# Substitutions in a nanobody modelled against a DUF4258 protein

The target, a DUF4258 domain-containing protein from a Chitinophagaceae bacterium: MSSPNNKPDDFNRSATHIIYSKHAHCRMDCRYINEEEVKEILTNGKVNKSKIETDNRGTTFPVEGITQGHHLRIVFAPKGDDAVEVVTCIDLDRDWPCHCN

The starting binder, a 116-residue nanobody: QVQLVESGGGLVRTGGSLRLSCAASGSSLSKYLVKWYRQAPGLQREWIATIPPGQPPTYASSVEGRFTGSRENEETVYLYLNNLEPEDTAVYYCEVTGGGSSRTYWGQGTQVTVSS

In silico complex, binder last:
Amino acid sequence: MSSPNNKPDDFNRSATHIIYSKHAHCRMDCRYINEEEVKEILTNGKVNKSKIETDNRGTTFPVEGITQGHHLRIVFAPKGDDAVEVVTCIDLDRDWPCHCN
Amino acid sequence: QVQLVESGGGLVRTGGSLRLSCAASGSSLSKYLVKWYRQAPGLQREWIATIPPGQPPTYASSVEGRFTGSRENEETVYLYLNNLEPEDTAVYYCEVTGGGSSRTYWGQGTQVTVSS
């Protein structure tokens, strides 16, 4: 059972269904982030607890790690028992022009 | 579909140099992010270099300072291998990412063999 005094600070990292929003695909394209990298971060990345956000739509978990020479932050939102949604993807080392609004 | 061809491998002695090429059949690579990997027999594939469009390359620590990625034209991405050692012996692959779908494509590889 979760503690009554704490926000969630992790989520199901073993989810087998990854949902990519239209905005996530756009960011992956302009930032050259592929699905294999997203899966690696989901499994092996470290949650940045200071950037966990909760609103009326739910909680998002930013997960950070290095994969294939990329230093990335992938923001996941849990969606039911065995699925997560990718909300956005950030390259922590490089600036990329993106127009995904 | 993008068809990739790696070339430029061969047999060299320790301390030698080679230039590998990654080219796409019928397409330019100017808008693609290119990565280089290598795989020695019985080992897992190892990432060694990333050569993004319009930004500096990055390298695995095992090859940094010895290997240099270069975009000298729009059709071909190069990897210069200097000060080769026997542990650099592997099949070298390029991978490209882009084309508006985050899809990746791989070549068939080019063999590099470094003798003592």

The site combined helical residues of the target, including Met28, Asp29 and Glu37, with loops bearing Tyr32, Gln68 and the stretch from Arg94 to Trp96. The nanobody met it with all three complementarity-determining regions (CDRs) and with framework residues Tyr37 and Trp47. Numbering is sequential along each chain and follows no antibody scheme.

All structures and changes in binding were predicted by computer, and none was measured. Each variant was made from, and compared with, the best design up to that point, called the working design.

1. Q55Y replaced a CDR2 glutamine that lay against the target's Arg94 and Trp96 and hydrogen-bonded to the backbone of Asp95. The variant ranked better and became the working design. Tyrosine kept these interactions, and its ring probably offered a broader face to the flat guanidinium and indole groups. Nearby, binder Pro53 gained contact with target Trp96 and binder Thr50 bonded to the backbone of target Gln68, although binder Thr58 lost its bond to target Arg94.

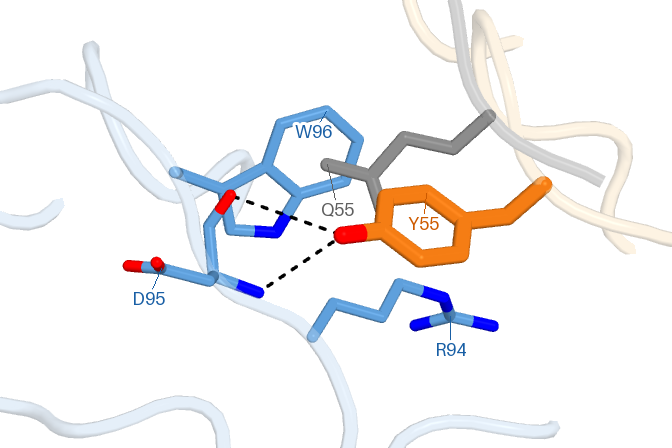
Q55Y beside target Arg94, Asp95 and Trp96, with the old side chain in gray, the new one in orange and target residues in blue. The close-ups each come from a single predicted structure, whose polar contacts are dashed; the text goes by what most predictions agree on, which may be fewer bonds.

2. G98S added a small side chain to a CDR3 position that only grazed the target's Asp29 and Tyr32. Predicted affinity was essentially unchanged, and the substitution was not kept. Serine remained at the margin of the interface. Backbone hydrogen bonds from binder Gly100 and Ser101 to target Asp29 disappeared, but so did a close approach between binder Glu95 and target Glu36, and the effects may have cancelled.

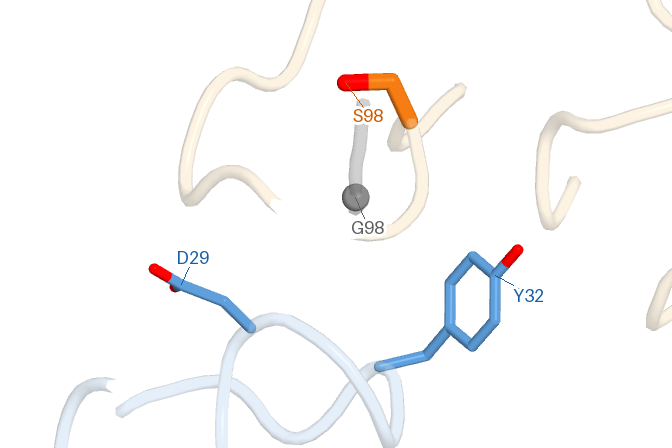
G98S with target Asp29 and Tyr32.

3. Y55F+G100I removed the hydroxyl of Tyr55 and enlarged a CDR3 glycine; the old residues had hydrogen-bonded to target Asp95 and Asp29, respectively. This variant ranked worse and was set aside. Phenylalanine still rested on the target's Arg94 and Trp96 but could not bond to Asp95, while isoleucine made only glancing contact with Asp29. Binder Ser102 picked up bonds to Asp29, evidently without compensating. Either substitution could have caused the decline.

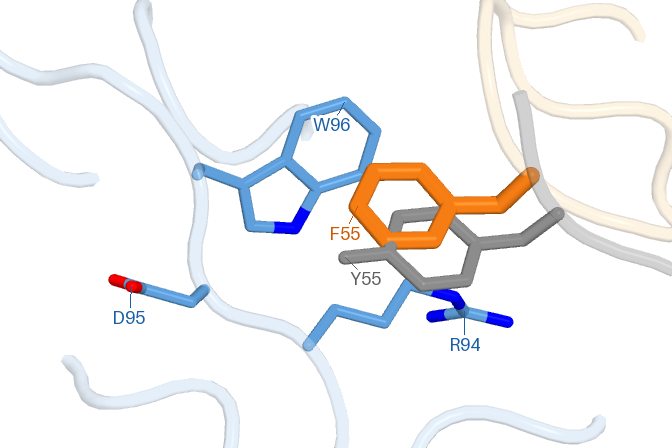
Y55F with target Arg94, Asp95 and Trp96.

4. Y55L put a branched aliphatic group in place of the ring that covered target Arg94 and Trp96 and bonded to Asp95. Predicted affinity was far lower, and Tyr55 stayed. The complex could not be modelled reliably, so no new contacts could be assigned. Since glutamine and tyrosine had both served here, leucine probably lacked what they shared: a flat group for packing and a hydrogen-bond donor.

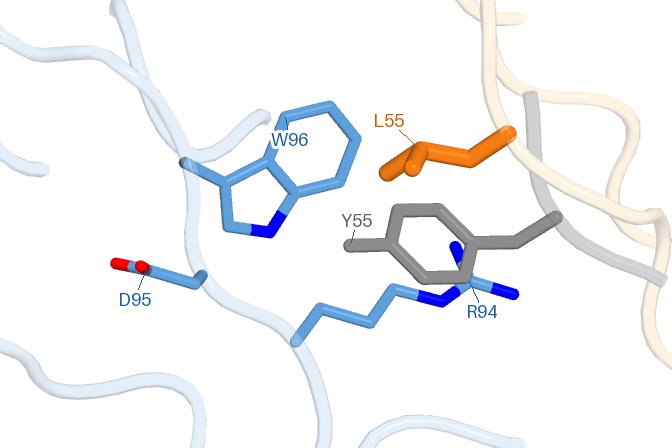
Y55L with target Arg94, Asp95 and Trp96.

5. Y55R+S101R introduced arginines at the tyrosine beside target Arg94 and Trp96 and at a CDR3 serine whose backbone bonded to target Asp29. The pair was expected to reduce affinity sharply and was discarded. No dependable binding geometry emerged. Arginine can donate hydrogen bonds, but at position 55 it would bring positive charge close to the target's Arg94. That repulsion was a plausible cause, though neither substitution was tested alone.

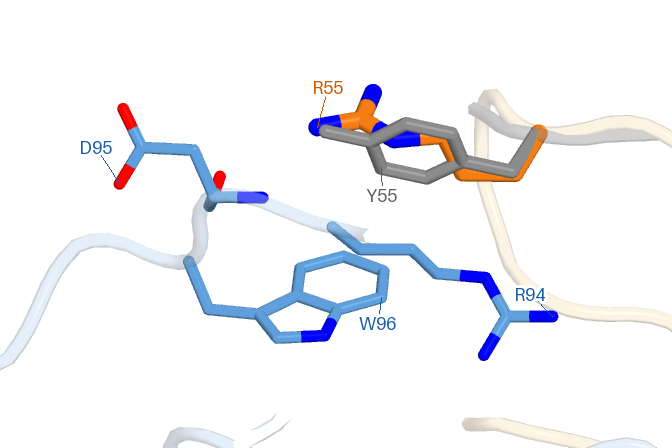
Y55R with target Arg94, Asp95 and Trp96, the variant superimposed on the earlier design's pose.

6. K31D+K35Q+T58V altered CDR1 and CDR2 together. Binder Lys31 had bonded through its backbone to target Tyr32, and Thr58 to the backbone of target Gly69. Lys35 had formed a salt bridge with target Glu37 and a hydrogen bond with Gln68. The variant ranked far worse and was dropped, its placement on the target uncertain. Glutamine cannot form a salt bridge and valine has no hydroxyl, while the new aspartate added negative charge near a partly acidic site. Any of these might have contributed.

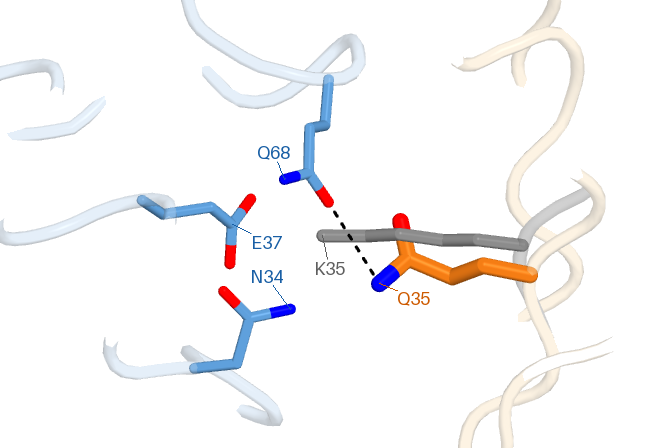
K35Q with target Asn34, Glu37 and Gln68.

7. Y55P+S101G exchanged the tyrosine lying on target Arg94 and Trp96 for proline, and trimmed the serine whose backbone bonded to target Asp29. The result was predicted to bind much more weakly and was not retained. No convincing complex was obtained. Proline was the likelier cause, because it constrains the backbone and offers neither tyrosine's reach nor its donor, although added flexibility at position 101 could also have mattered.

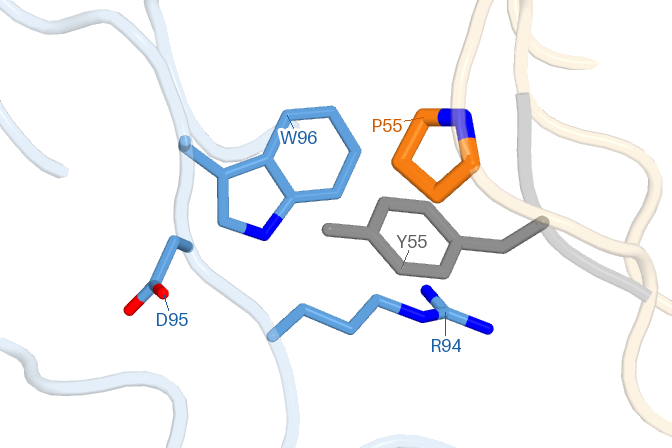
Y55P with target Arg94, Asp95 and Trp96.

8. Y32D+L33I+S102R changed the binder's own Tyr32, which lightly brushed the target's Tyr32, and Leu33, which lay against that same target ring. It also replaced Ser102, which bonded to target His25 and touched Met28. The combination was predicted to be very harmful, and the working design stood. With no trustworthy model of the complex, the cause remained open. Losing an aromatic residue might have reshaped CDR1, or arginine might have been too large for the space beside the target helix.

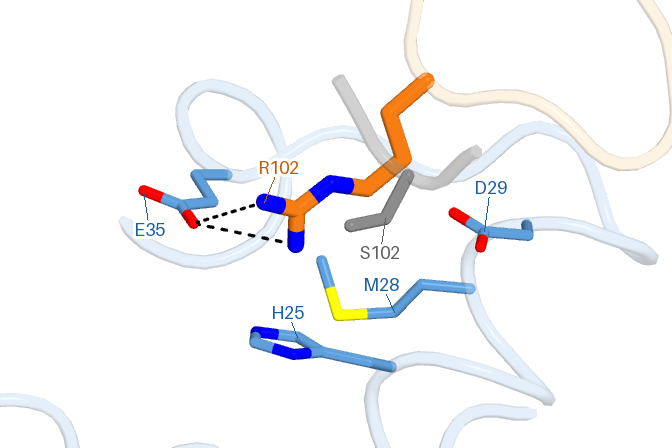
S102R with target His25, Met28, Asp29 and Glu35.

9. P52Q+T97E+S102Q replaced binder residues that rested on target Trp96, Tyr32 and Met28, respectively; Ser102 also bonded to target His25. This variant ranked far below the working design and was abandoned. Its binding mode was unresolved. Removing Pro52 may have loosened CDR2, and glutamate at position 97 may have been repelled by the target's Asp29, but the effects could not be separated.

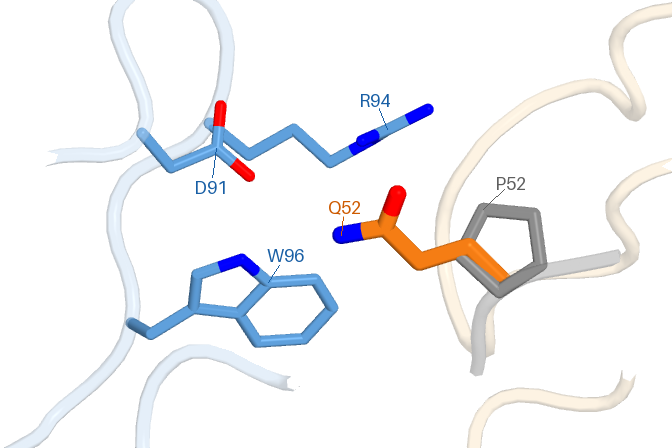
P52Q with target Asp91, Arg94 and Trp96, the variant overlaid on the earlier design's pose.

10. L33F+K35I+G99Q substituted the leucine against target Tyr32, the lysine engaging target Glu37 and Gln68, and a glycine at the fringe of target Asp29. Predicted affinity fell steeply, and none was carried forward. The model gave no secure orientation for the binder. As in variant 6, removal of Lys35 accompanied a large decline, suggesting that its polar partners disfavored a neutral replacement. Crowding by phenylalanine was another possibility.

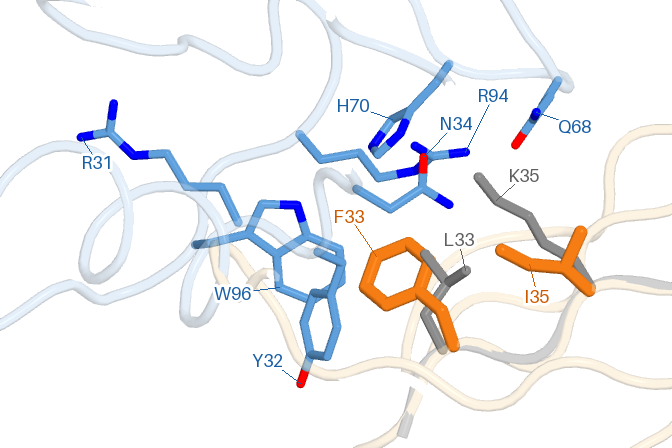
K35I and L33F with target Arg31, Tyr32, Asn34, Gln68, His70, Arg94 and Trp96, the variant placed on the earlier design's pose.

11. S101K placed a positive charge at the CDR3 serine whose backbone bonded to target Asp29. The substitution was predicted to be harmless but no improvement, so serine remained. Lysine only skimmed Asp29 and formed no salt bridge, showing that a nearby opposite charge need not find a partner. This tolerance also suggested that position 55 accounted for most of the decline in variants 5 and 7.

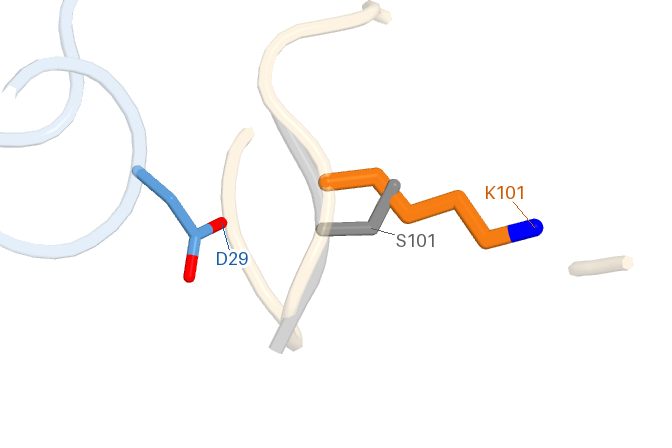
S101K with target Asp29.

12. P53T replaced a CDR2 proline that touched both Tyr32 and Trp96 of the target. On its own, this substitution was expected to reduce affinity greatly, and it was rejected. No reliable complex remained to inspect. Proline rings pack well against aromatic faces and also stiffen loops, so threonine probably sacrificed both fit and backbone shape.

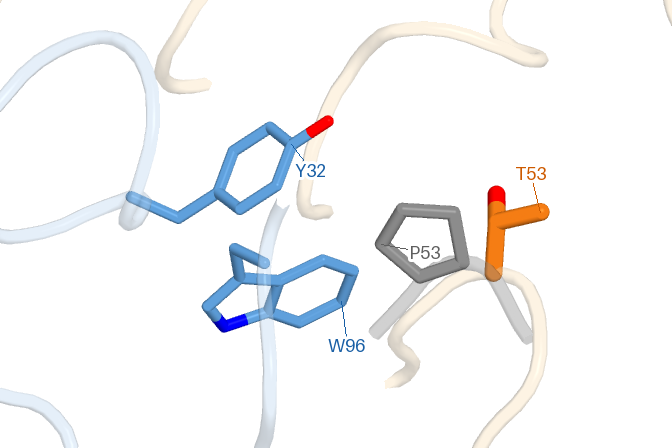
P53T with target Tyr32 and Trp96.

13. T50S+T97R changed a CDR2 threonine bonded to the backbone of target Gln68 and a CDR3 threonine lying against target Tyr32. The variant was predicted to bind more tightly and became the working design. Arg97 kept the contact with Tyr32, formed a salt bridge with target Asp29 and bonded to the backbone of target Ile33. Ser50 made little contact, and binder Lys35 lost its salt bridge. Arginine's length and charge seemed the likelier source of the gain, although the substitutions were not separated.

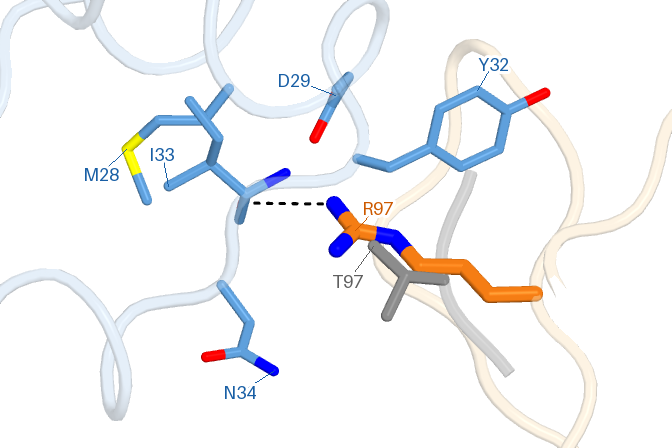
T97R with target Met28, Asp29, Tyr32, Ile33 and Asn34.

14. R97V+G98D replaced the arginine engaging target Asp29, Tyr32 and Ile33, along with the adjacent glycine, which scarcely reached Tyr32. Predicted affinity was lower, so Arg97 and Gly98 were retained. Valine preserved the packing on Tyr32 but lost the salt bridge and the bond to Ile33, and the new aspartate stayed peripheral. This supported a role for arginine's polar tip, though extra negative charge near target Asp29 might also have been unfavorable.

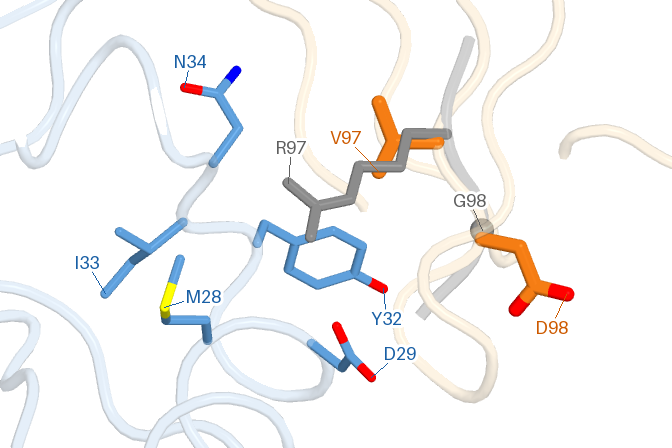
R97V and G98D with target Met28, Asp29, Tyr32, Ile33 and Asn34.

15. K31N+L33M+G99Y altered three binder residues around the target's Tyr32. Lys31 and Gly99 had bonded to it through their backbones, and Leu33 had lain against it. The variant ranked better and was adopted as the working design. Asn31 and Met33 reproduced the earlier contacts, whereas Tyr99 spread across target Cys30, Tyr32 and Pro97 and bonded to the Pro97 backbone. Binder Lys35 also regained its salt bridge with target Glu37. The new surface covered by tyrosine was the most evident explanation, but credit could not be assigned to it alone.

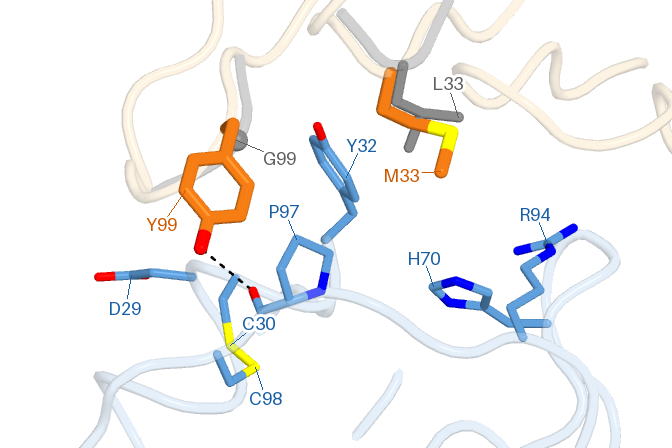
G99Y and L33M with target Asp29, Cys30, Tyr32, His70, Arg94, Pro97 and Cys98.

16. P57A+G98S+Y99G changed a CDR2 proline with no consistent target contact, the glycine at the edge of target Tyr32, and the tyrosine covering target Cys30, Tyr32 and Pro97. It ranked worse and was not kept. Ala57 and Ser98 added no appreciable contact, and Gly99 only brushed target Asp29 and Tyr32. Because G98S had earlier been neutral, loss of Tyr99 was the probable cause, although P57A could have affected loop shape.

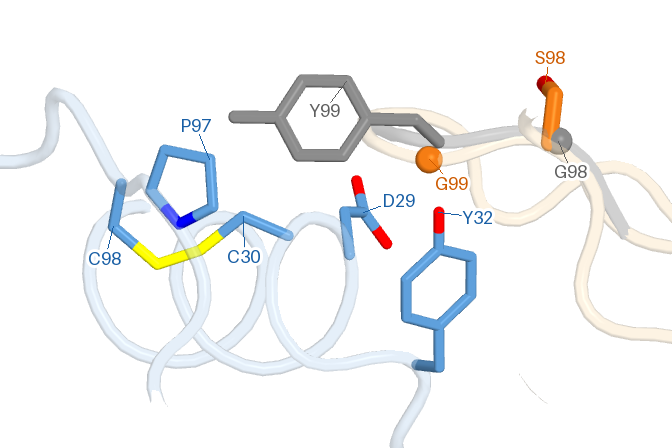
Y99G and G98S with target Asp29, Cys30, Tyr32, Pro97 and Cys98.

The best design overall was variant 15, carrying K31N+L33M+T50S+Q55Y+T97R+G99Y. It ranked far better than the starting nanobody, and its interface was predicted with moderate confidence.

The final sequence: QVQLVESGGGLVRTGGSLRLSCAASGSSLSNYMVKWYRQAPGLQREWIASIPPGYPPTYASSVEGRFTGSRENEETVYLYLNNLEPEDTAVYYCEVRGYGSSRTYWGQGTQVTVSS

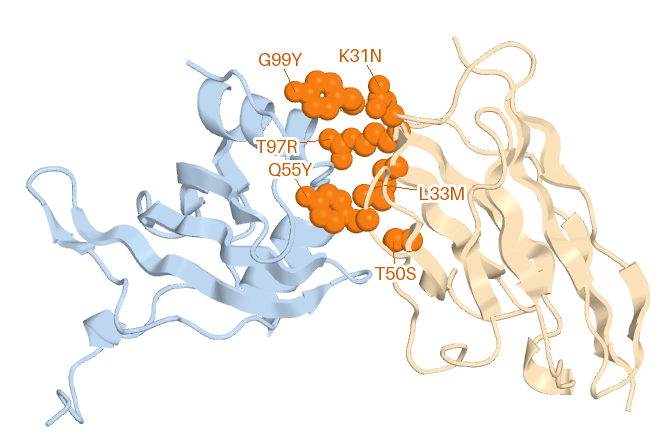
The whole final complex, with the target in pale blue, the binder in pale orange and side chains that differ from the start as orange spheres.

The predictions favored a binder that combined ring packing with well-placed hydrogen-bond donors. Against the target's Arg94 and Trp96, they favored tyrosine at position 55, bonded to the Asp95 backbone and supported by Pro52 and Pro53. Around the target's Tyr32, the preferred design offered a flexible nonpolar residue at 33, an arginine at 97 long enough to reach Asp29, and a tyrosine at 99 extending to Cys30 and Pro97. Lys35 complemented the target's Glu37 and, with binder Tyr37, Trp47 and Ser50, engaged Gln68. Position 98 tolerated serine and position 101 lysine, without predicted benefit.

The clearest substitutions to avoid were leucine at 55 and threonine at 53, each predicted to be very harmful alone. Less certainly, because they arose only in combinations, the predictions also disfavored other replacements of Tyr55, removal of Lys35, Arg97 or Tyr99, a bulky residue in place of Gly100 or Ser102, and acidic side chains in CDR3 near the target's Asp29.